# Single substitutions in a minibinder against a Dyadobacter DUF892 family protein

The target is a DUF892 family protein from Dyadobacter.

Target sequence: MQESDSINVDKGDLEEFFAHHLNKIYTAKTLLVSELPQLLDNAHFTDLREAIDHTIEDVKQQILRMDKIYELLPIAFSKVHSNGMNGMMEDSFSDIKLHSDNPELRDMSILFYLQTIECIEMATFQVLEMVFVKLKNDQVKKLIRQNYEASKADRTLFLLISAKYISTV

Starting binder sequence: SDKRREFLQSLLDFIRENGYDTSNLDEAAIRRAIEGESALAFARVLREGGVDFDSALQAFLAQ

Backbone model:
Amino acid sequence: MQESDSINVDKGDLEEFFAHHLNKIYTAKTLLVSELPQLLDNAHFTDLREAIDHTIEDVKQQILRMDKIYELLPIAFSKVHSNGMNGMMEDSFSDIKLHSDNPELRDMSILFYLQTIECIEMATFQVLEMVFVKLKNDQVKKLIRQNYEASKADRTLFLLISAKYISTV
Amino acid sequence: SDKRREFLQSLLDFIRENGYDTSNLDEAAIRRAIEGESALAFARVLREGGVDFDSALQAFLAQ
């Protein structure tokens, strides 16, 4: 008899769950890379501008790694809209506009958005990796891990910039 | 700007004093990153030196 506290999820359901959330993070990263140049245009301090430039290239690499995941799996990309992610983006640009006359607060608004987005994306890749343990493809697992580590490194960079910036107040 | 350099220096001091492996840290590069007040350069030198920077930064901020 199966233990009552065990979770037994159908493998086909796990594949659909994985596909849905991979599509969602792919859509989100594609939106992010398209918006980062606009965030760069609004960024004032050199540290933040350099970090955004770095992040543009890093997110492009994450997208390329996800392209390879789609090649390795029987998954077709399908755009998945996220009201939550879109709402955070809209709030970020509203805050940038609200602080248009204060470059320091404008930069902090950009940092808050970017750090928050990377935290969400870290969590998403971490869950995808856990789900994927059951699907048993070492190459895909490596690609997911690499994207997790990239998001974590970018979040850490934005956290450092935020902390350093606040230390000057 | 002095506070920004002091922040990065304090973080480096914390890393050295709190059990992180800094044996592969490029000492000249980290000094230049602190003097230039560059967060990106600072983070890169720590990463290339094999320091668990995210863990270190989180611990530093939690104190």
């Amino acid at each position: 008899m199966q233990e009552s506290d065990s979770i037994n999820v159908d493998k086909g359901d796990l594949e659909e769950f994985f596909a849905h959330h991979l599509n969602k993070i792919y859509t989100a990263k594609t939106l992010l890379v398209s918006e980062l140049p606009q965030l760069l245009d609004n960024a004032h301090f050199t540290d933040l501008r350099e970090a955004i430039d770095h992040t543009i290239e890093d997110v492009k690499q994450q997208i390329l790694r996800m392209d390879k995941i789609y090649e390795l799996l029987p998954i077709a990309f399908s755009k998945v809209h996220s009201n939550g992610m879109n709402g955070m983006m809209e709030d970020s640009f509203s805050d940038i506009k609200l602080h248009s006359d204060n470059p320091e607060l404008r930069d902090m608004s950009i940092l808050f958005y970017l750090q928050t987005i990377e935290c969400i994306e870290m969590a998403t890749f971490q869950v995808l990796e856990m789900v994927f343990v059951k699907l048993k493809n070492d190459q895909v697992k490596k690609l997911i891990r690499q994207n997790y580590e990239a998001s974590k490194a970018d979040r850490t960079l934005f956290l450092l910039i935020s902390a350093k910036y606040i230390s000057t107040v | 700007s002095d506070k920004r350099r002091e922040f990065l220096q304090s973080l480096l001091d914390f890393i050295r004093e709190n059990g992180y492996d800094t044996s592969n840290l490029d000492e000249a590069a980290i000094r230049r990153a602190i003097e230039g007040e560059s967060a990106l350069a600072f983070a890169r030198v720590l990463r290339e030196g094999g320091v668990d920077f995210d863990s270190a930064l989180q611990a530093f901020l939690a104190q």

All structures and outcomes below are computed predictions, and none has been tested by experiment.

## 1. Phe7Arg

Phe7, in helix 1 of the binder, packs against target Ala163, Lys164 and Ser167. Replacing it with arginine is predicted to destabilize the complex relative to the starting design, which remains the reference. Arg7 only grazes Ala163 and Lys164. Binder Lys3 also loses its packing on target Thr168, although binder Ser38 gains a hydrogen bond to target Glu50. A flexible, charged chain probably covers this patch less well than an aromatic ring.

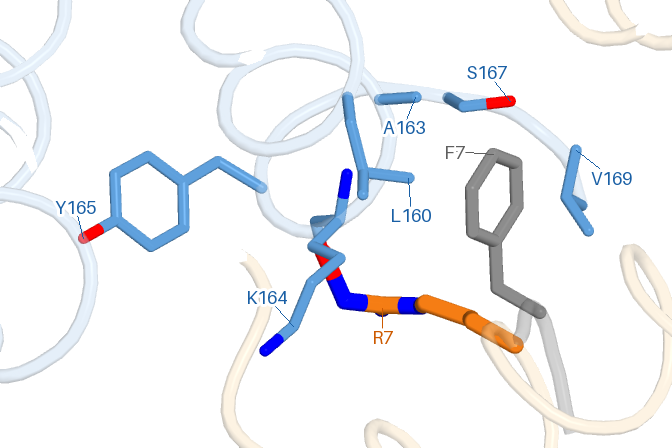
Phe7Arg near target Ala163, Lys164 and Ser167, with the old side chain in gray, the new one in orange and target residues in blue. These views use one predicted model apiece and draw its polar contacts as dashes; some don't hold up in repeat predictions, and the text doesn't count them.

## 2. Ala39Val

Binder Ala39, in helix 3, packs on target Leu160 and Ile161 and hydrogen-bonds through its backbone to target Asp47. The valine variant scores below the reference. Val39 keeps these contacts and adds packing on Asp47 and Lys164. However, target Lys164 loses contact with binder Leu8 and lies close to the like-charged binder Arg4. The extra bulk may crowd a site that alanine already fills.

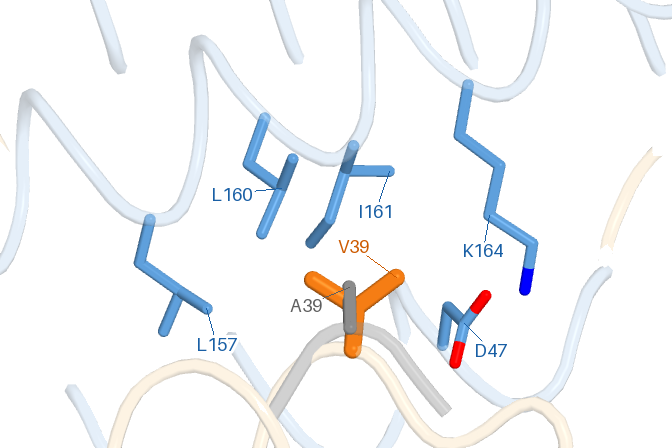
Ala39Val beside target Asp47, Leu160, Ile161 and Lys164.

## 3. Glu37Lys

Glu37 lies in a binder loop and makes a backbone hydrogen bond to target Lys164. Reversing its charge leaves predicted affinity about the same, and the substitution is not kept. Lys37 makes the same bond, as expected for an interaction that uses the main chain.

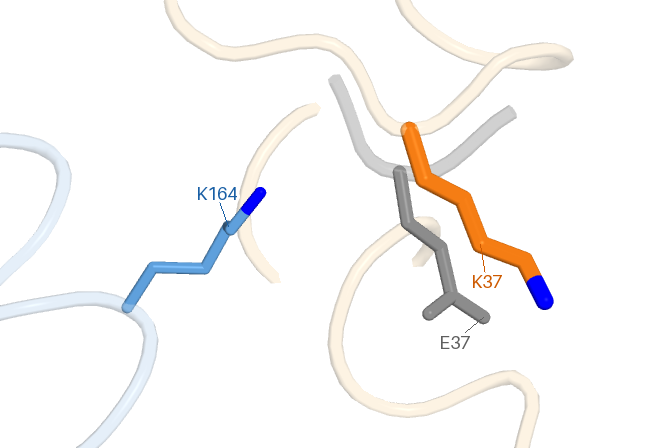
Glu37Lys with target Lys164.

## 4. Phe42Leu

Phe42, in binder helix 3, makes only glancing contact with target Leu160. With leucine here, predicted affinity decreases. Leu42 has no persistent contact with the target. So small a change at the interface hardly explains the result, and the ring may instead support the binder's own fold.

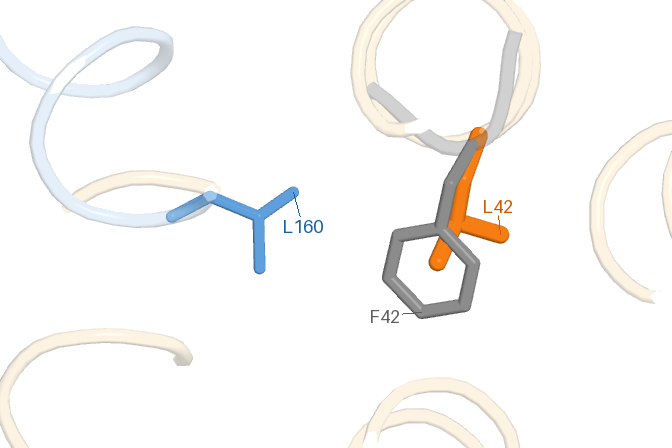
Phe42Leu near target Leu160.

## 5. Leu57Phe

Binder Leu57, in helix 4, rests on target Leu159 and Leu160. Phenylalanine at this position scores below the reference. The ring retains both contacts and reaches target Thr156, and binder Ser38 gains a hydrogen bond to target Glu50. The salt bridge between binder Asp54 and target Arg155 is lost, however, which suggests that the larger side chain disturbs the fit of its helix.

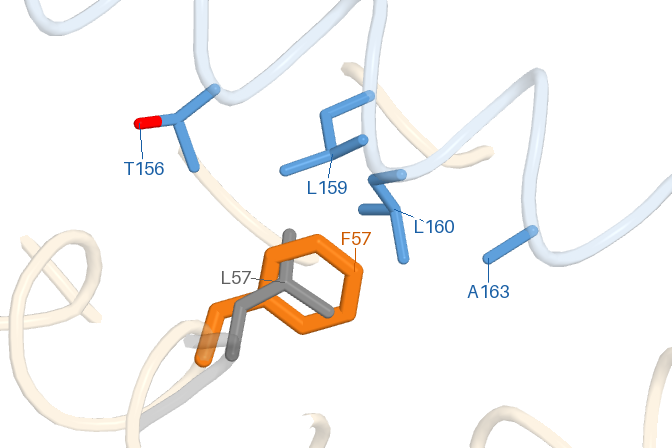
Leu57Phe against target Thr156, Leu159 and Leu160.

## 6. Leu57Ser

The same binder leucine, which covers target Leu159 and Leu160, now becomes serine. This substitution is predicted to destabilize the complex severely. The binder cannot be placed on the target with confidence, so no new contacts can be described. A small polar side chain presumably leaves the target's hydrophobic leucines without a partner.

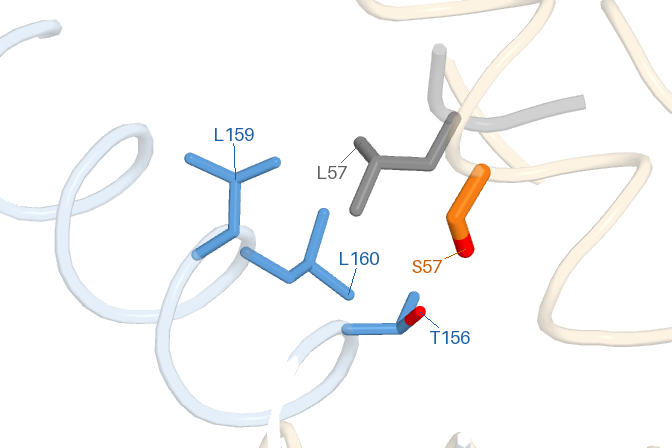
Leu57Ser with target Thr156, Leu159 and Leu160.

## 7. Arg4Glu

Arg4, in binder helix 1, packs on target Lys164 and Thr168. Predicted affinity increases when it becomes glutamate, and this variant is the new reference. Glu4 preserves both contacts and forms a salt bridge with Lys164. Pairing opposite charges where two positive ones stood is the likely benefit, and it appears to outweigh the proximity of Glu4 to the acidic target Asp47.

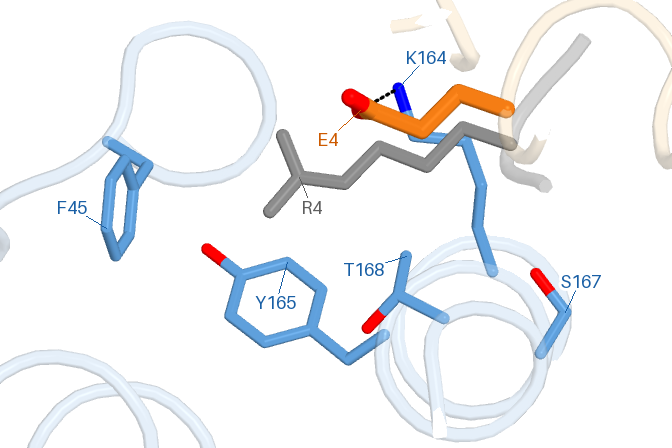
Arg4Glu beside target Lys164 and Thr168.

## 8. Phe53Leu

Phe53, in binder helix 4, packs on target Thr156 and Leu160. The leucine variant scores above the reference and replaces it, carrying Arg4Glu forward. Leu53 packs only on Thr156, and binder Leu61 loses contact with target Ala163. These losses do not account for the gain, although a smaller side chain might let the helices settle more comfortably.

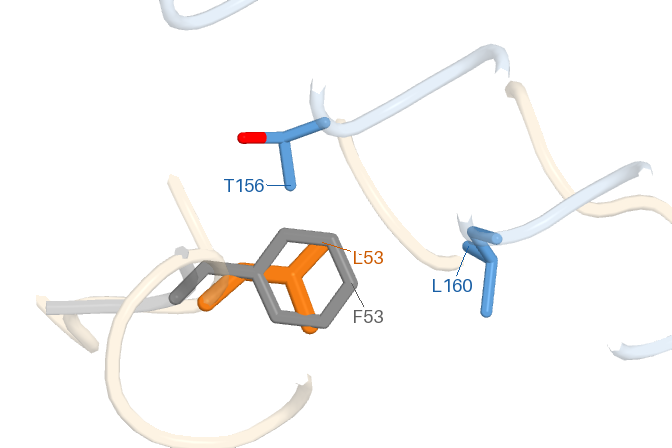
Phe53Leu with target Thr156 and Leu160.

## 9. Asp54Tyr

Binder Asp54, in helix 4, packs on target Lys152 and Thr156, hydrogen-bonds to Thr156 and forms a salt bridge with Arg155. Tyrosine here is predicted to destabilize the complex. Tyr54 packs on Arg155, Thr156 and Leu159 but makes neither polar interaction, which suggests that this basic patch prefers a carboxylate.

Other contacts shift as well. Binder Leu61 moves from target Leu159 to Ala163, binder Phe7 leaves target Leu160, and binder Lys3 loses a hydrogen bond to the backbone of target Thr168.

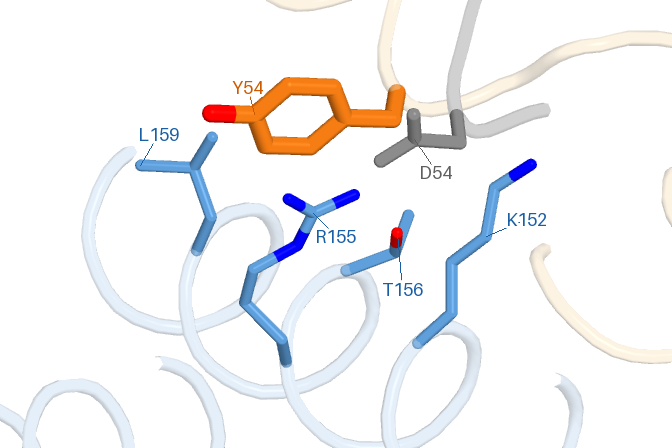
Asp54Tyr among target Lys152, Arg155, Thr156 and Leu159.

## 10. Leu40Met

Leu40, in binder helix 3, lies against target Glu50, His54 and Leu157. The methionine variant scores about level with the reference and is not adopted. Met40 touches the same residues, so a nonpolar chain of similar size seems to serve equally well.

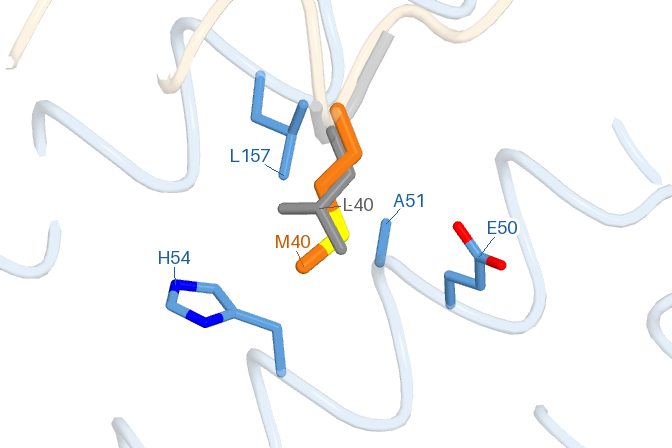
Leu40Met against target Glu50, His54 and Leu157.

## 11. Ser10Gly

Ser10, in binder helix 1, makes no lasting contact with the target. Glycine leaves predicted affinity essentially unchanged, and the reference stands. Gly10 is likewise clear of the target, which probably explains the tolerance. Binder Leu61 regains contact with target Ala163, to no evident benefit.

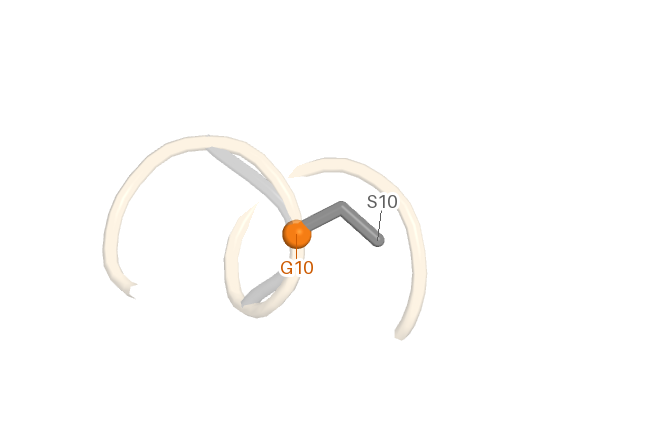
Ser10Gly, with no target residue close enough to be drawn.

## 12. Ala43Val

Binder Ala43, in helix 3, lightly brushes target Leu157 and Leu160. Changing it to valine decreases predicted affinity. Val43 packs on Leu157, so the closer contact brings no advantage. Valine's branched side chain is less suited to a helix than alanine's and may also be too bulky here.

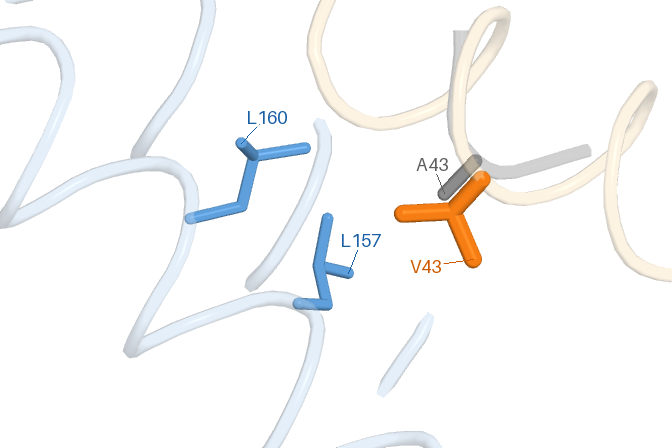
Ala43Val near target Leu157 and Leu160.

## 13. Leu40Lys

Binder Leu40, which packs on target Glu50, His54 and Leu157, is next changed to lysine. The variant scores far below the reference. Lys40 retains only His54 and forms no salt bridge with Glu50. Binder Lys3 loses its hydrogen bond to target Thr168, while binder Leu61 picks up target Ala163. Since methionine is tolerated, the likely problem is a charge at a site that needs nonpolar packing.

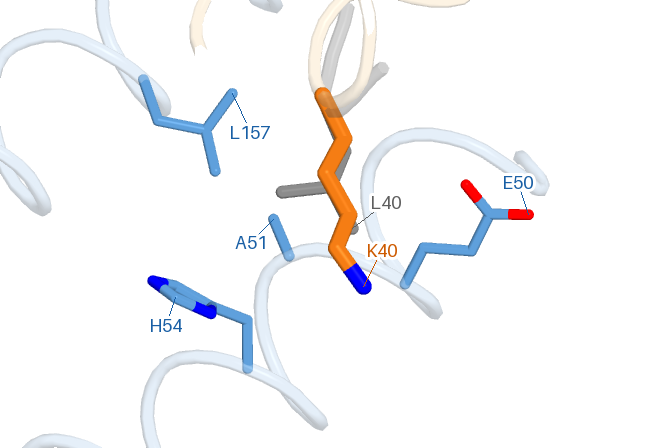
Leu40Lys beside target Glu50, His54 and Leu157.

## 14. Leu57Val

Valine replaces binder Leu57, the residue resting on target Leu159 and Leu160. The substitution is predicted to destabilize the complex. Val57 packs on target Thr156 and Leu159 but no longer on Leu160, and binder Leu61 gains contact with target Ala163. Together with the phenylalanine and serine variants, this suggests that the site selects for leucine's size and shape as well as its hydrophobicity.

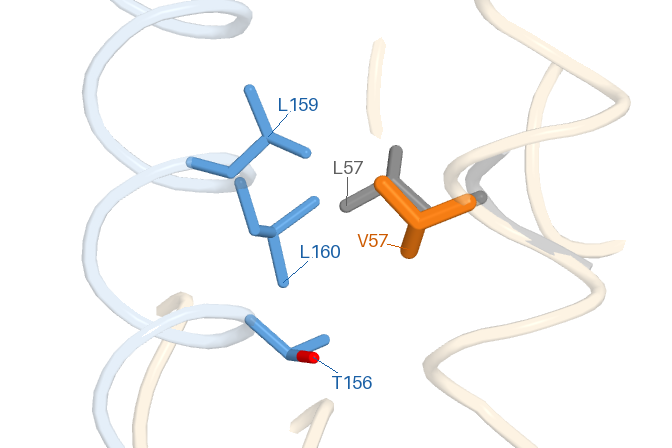
Leu57Val against target Thr156, Leu159 and Leu160.

## 15. Ala39Val with Glu4 and Leu53 present

The substitution from step 2 is repeated on the current reference, where binder Ala39 still packs on target Leu160 and Ile161 and makes its backbone hydrogen bond to Asp47. Predicted affinity decreases. Val39 again adds packing on target Asp47 and Lys164, and this time binder Glu4 sits close to the like-charged Asp47. A penalty in both backgrounds supports the inference that space here is limited.

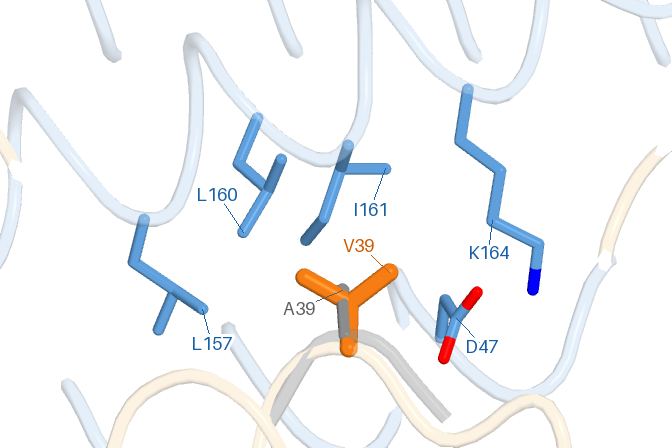
Ala39Val in the updated binder, beside target Asp47, Leu160, Ile161 and Lys164.

## 16. Glu37Lys with Glu4 and Leu53 present

The substitution from step 3 is repeated at binder Glu37, whose backbone still hydrogen-bonds to target Lys164. It is now predicted to stabilize the complex, and the variant becomes the reference. Lys37 keeps the same bond and adds no target contact, so the contacts do not explain the gain. Removing a negative charge may help once Glu4 is present, but Leu53 has also arrived since step 3, and their roles are not separated.

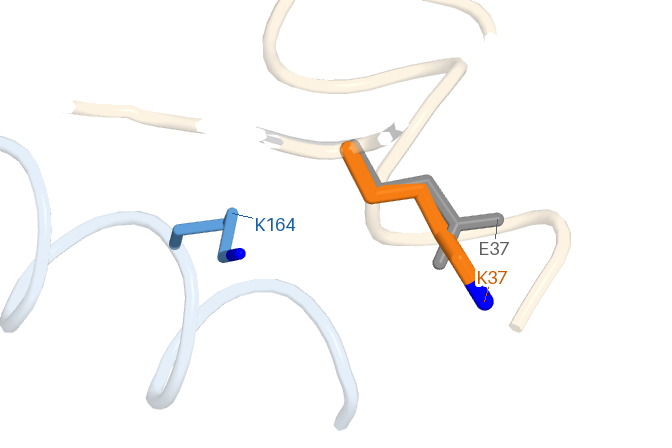
Glu37Lys in the updated binder, with target Lys164.

## 17. Ala43Pro

Proline replaces binder Ala43, which only skims target Leu157 and Leu160. Predicted affinity decreases sharply, and the reference is retained. Pro43 packs on Leu160, while binder Ala39 shifts its packing from Leu160 to target Asp47, which also comes close to the like-charged binder Glu4. Proline lacks the amide hydrogen used in helical hydrogen bonding and probably distorts helix 3.

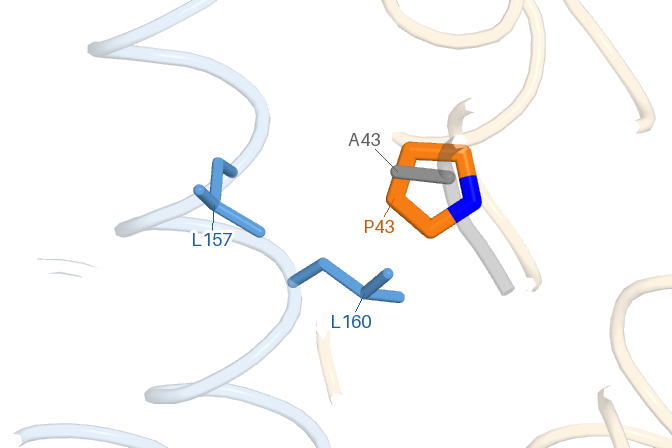
Ala43Pro near target Leu157 and Leu160.

## The final design and what the target favors

The best design is the variant from step 16, carrying Arg4Glu, Glu37Lys and Phe53Leu. It scores far above the starting design, and its interface is predicted with confidence.

Final binder sequence: SDKEREFLQSLLDFIRENGYDTSNLDEAAIRRAIEGKSALAFARVLREGGVDLDSALQAFLAQ

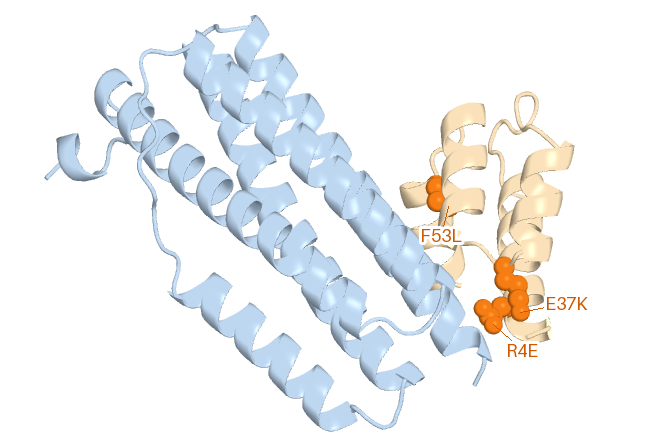
The final complex, with the target in pale blue, the binder in pale orange and side chains that differ from the start as orange spheres.

The predictions favor close-fitting nonpolar side chains along the target helix bearing Leu157, Leu159, Leu160, Ile161 and Ala163. On the binder, this means phenylalanine at position 7, leucine at 57, leucine or methionine at 40, and alanine at 39 and 43. Leucine is preferred over phenylalanine at 53 and the reverse holds at 42, though the contacts explain neither preference.

At either end of this patch, the predictions favor acidic binder residues facing basic target residues: Glu4 with target Lys164, and Asp54 with target Arg155. Backbone hydrogen bonds from binder positions 37 and 39 reach target Lys164 and Asp47, respectively. Lysine at 37 is favored only in the background containing Glu4 and Leu53.

The changes that the predictions disfavor most are lysine at 40, serine at 57 and proline at 43. They also argue against arginine at 7, valine at 57, and added bulk at 39, 43, 54 or 57, even where a larger side chain touches more of the target.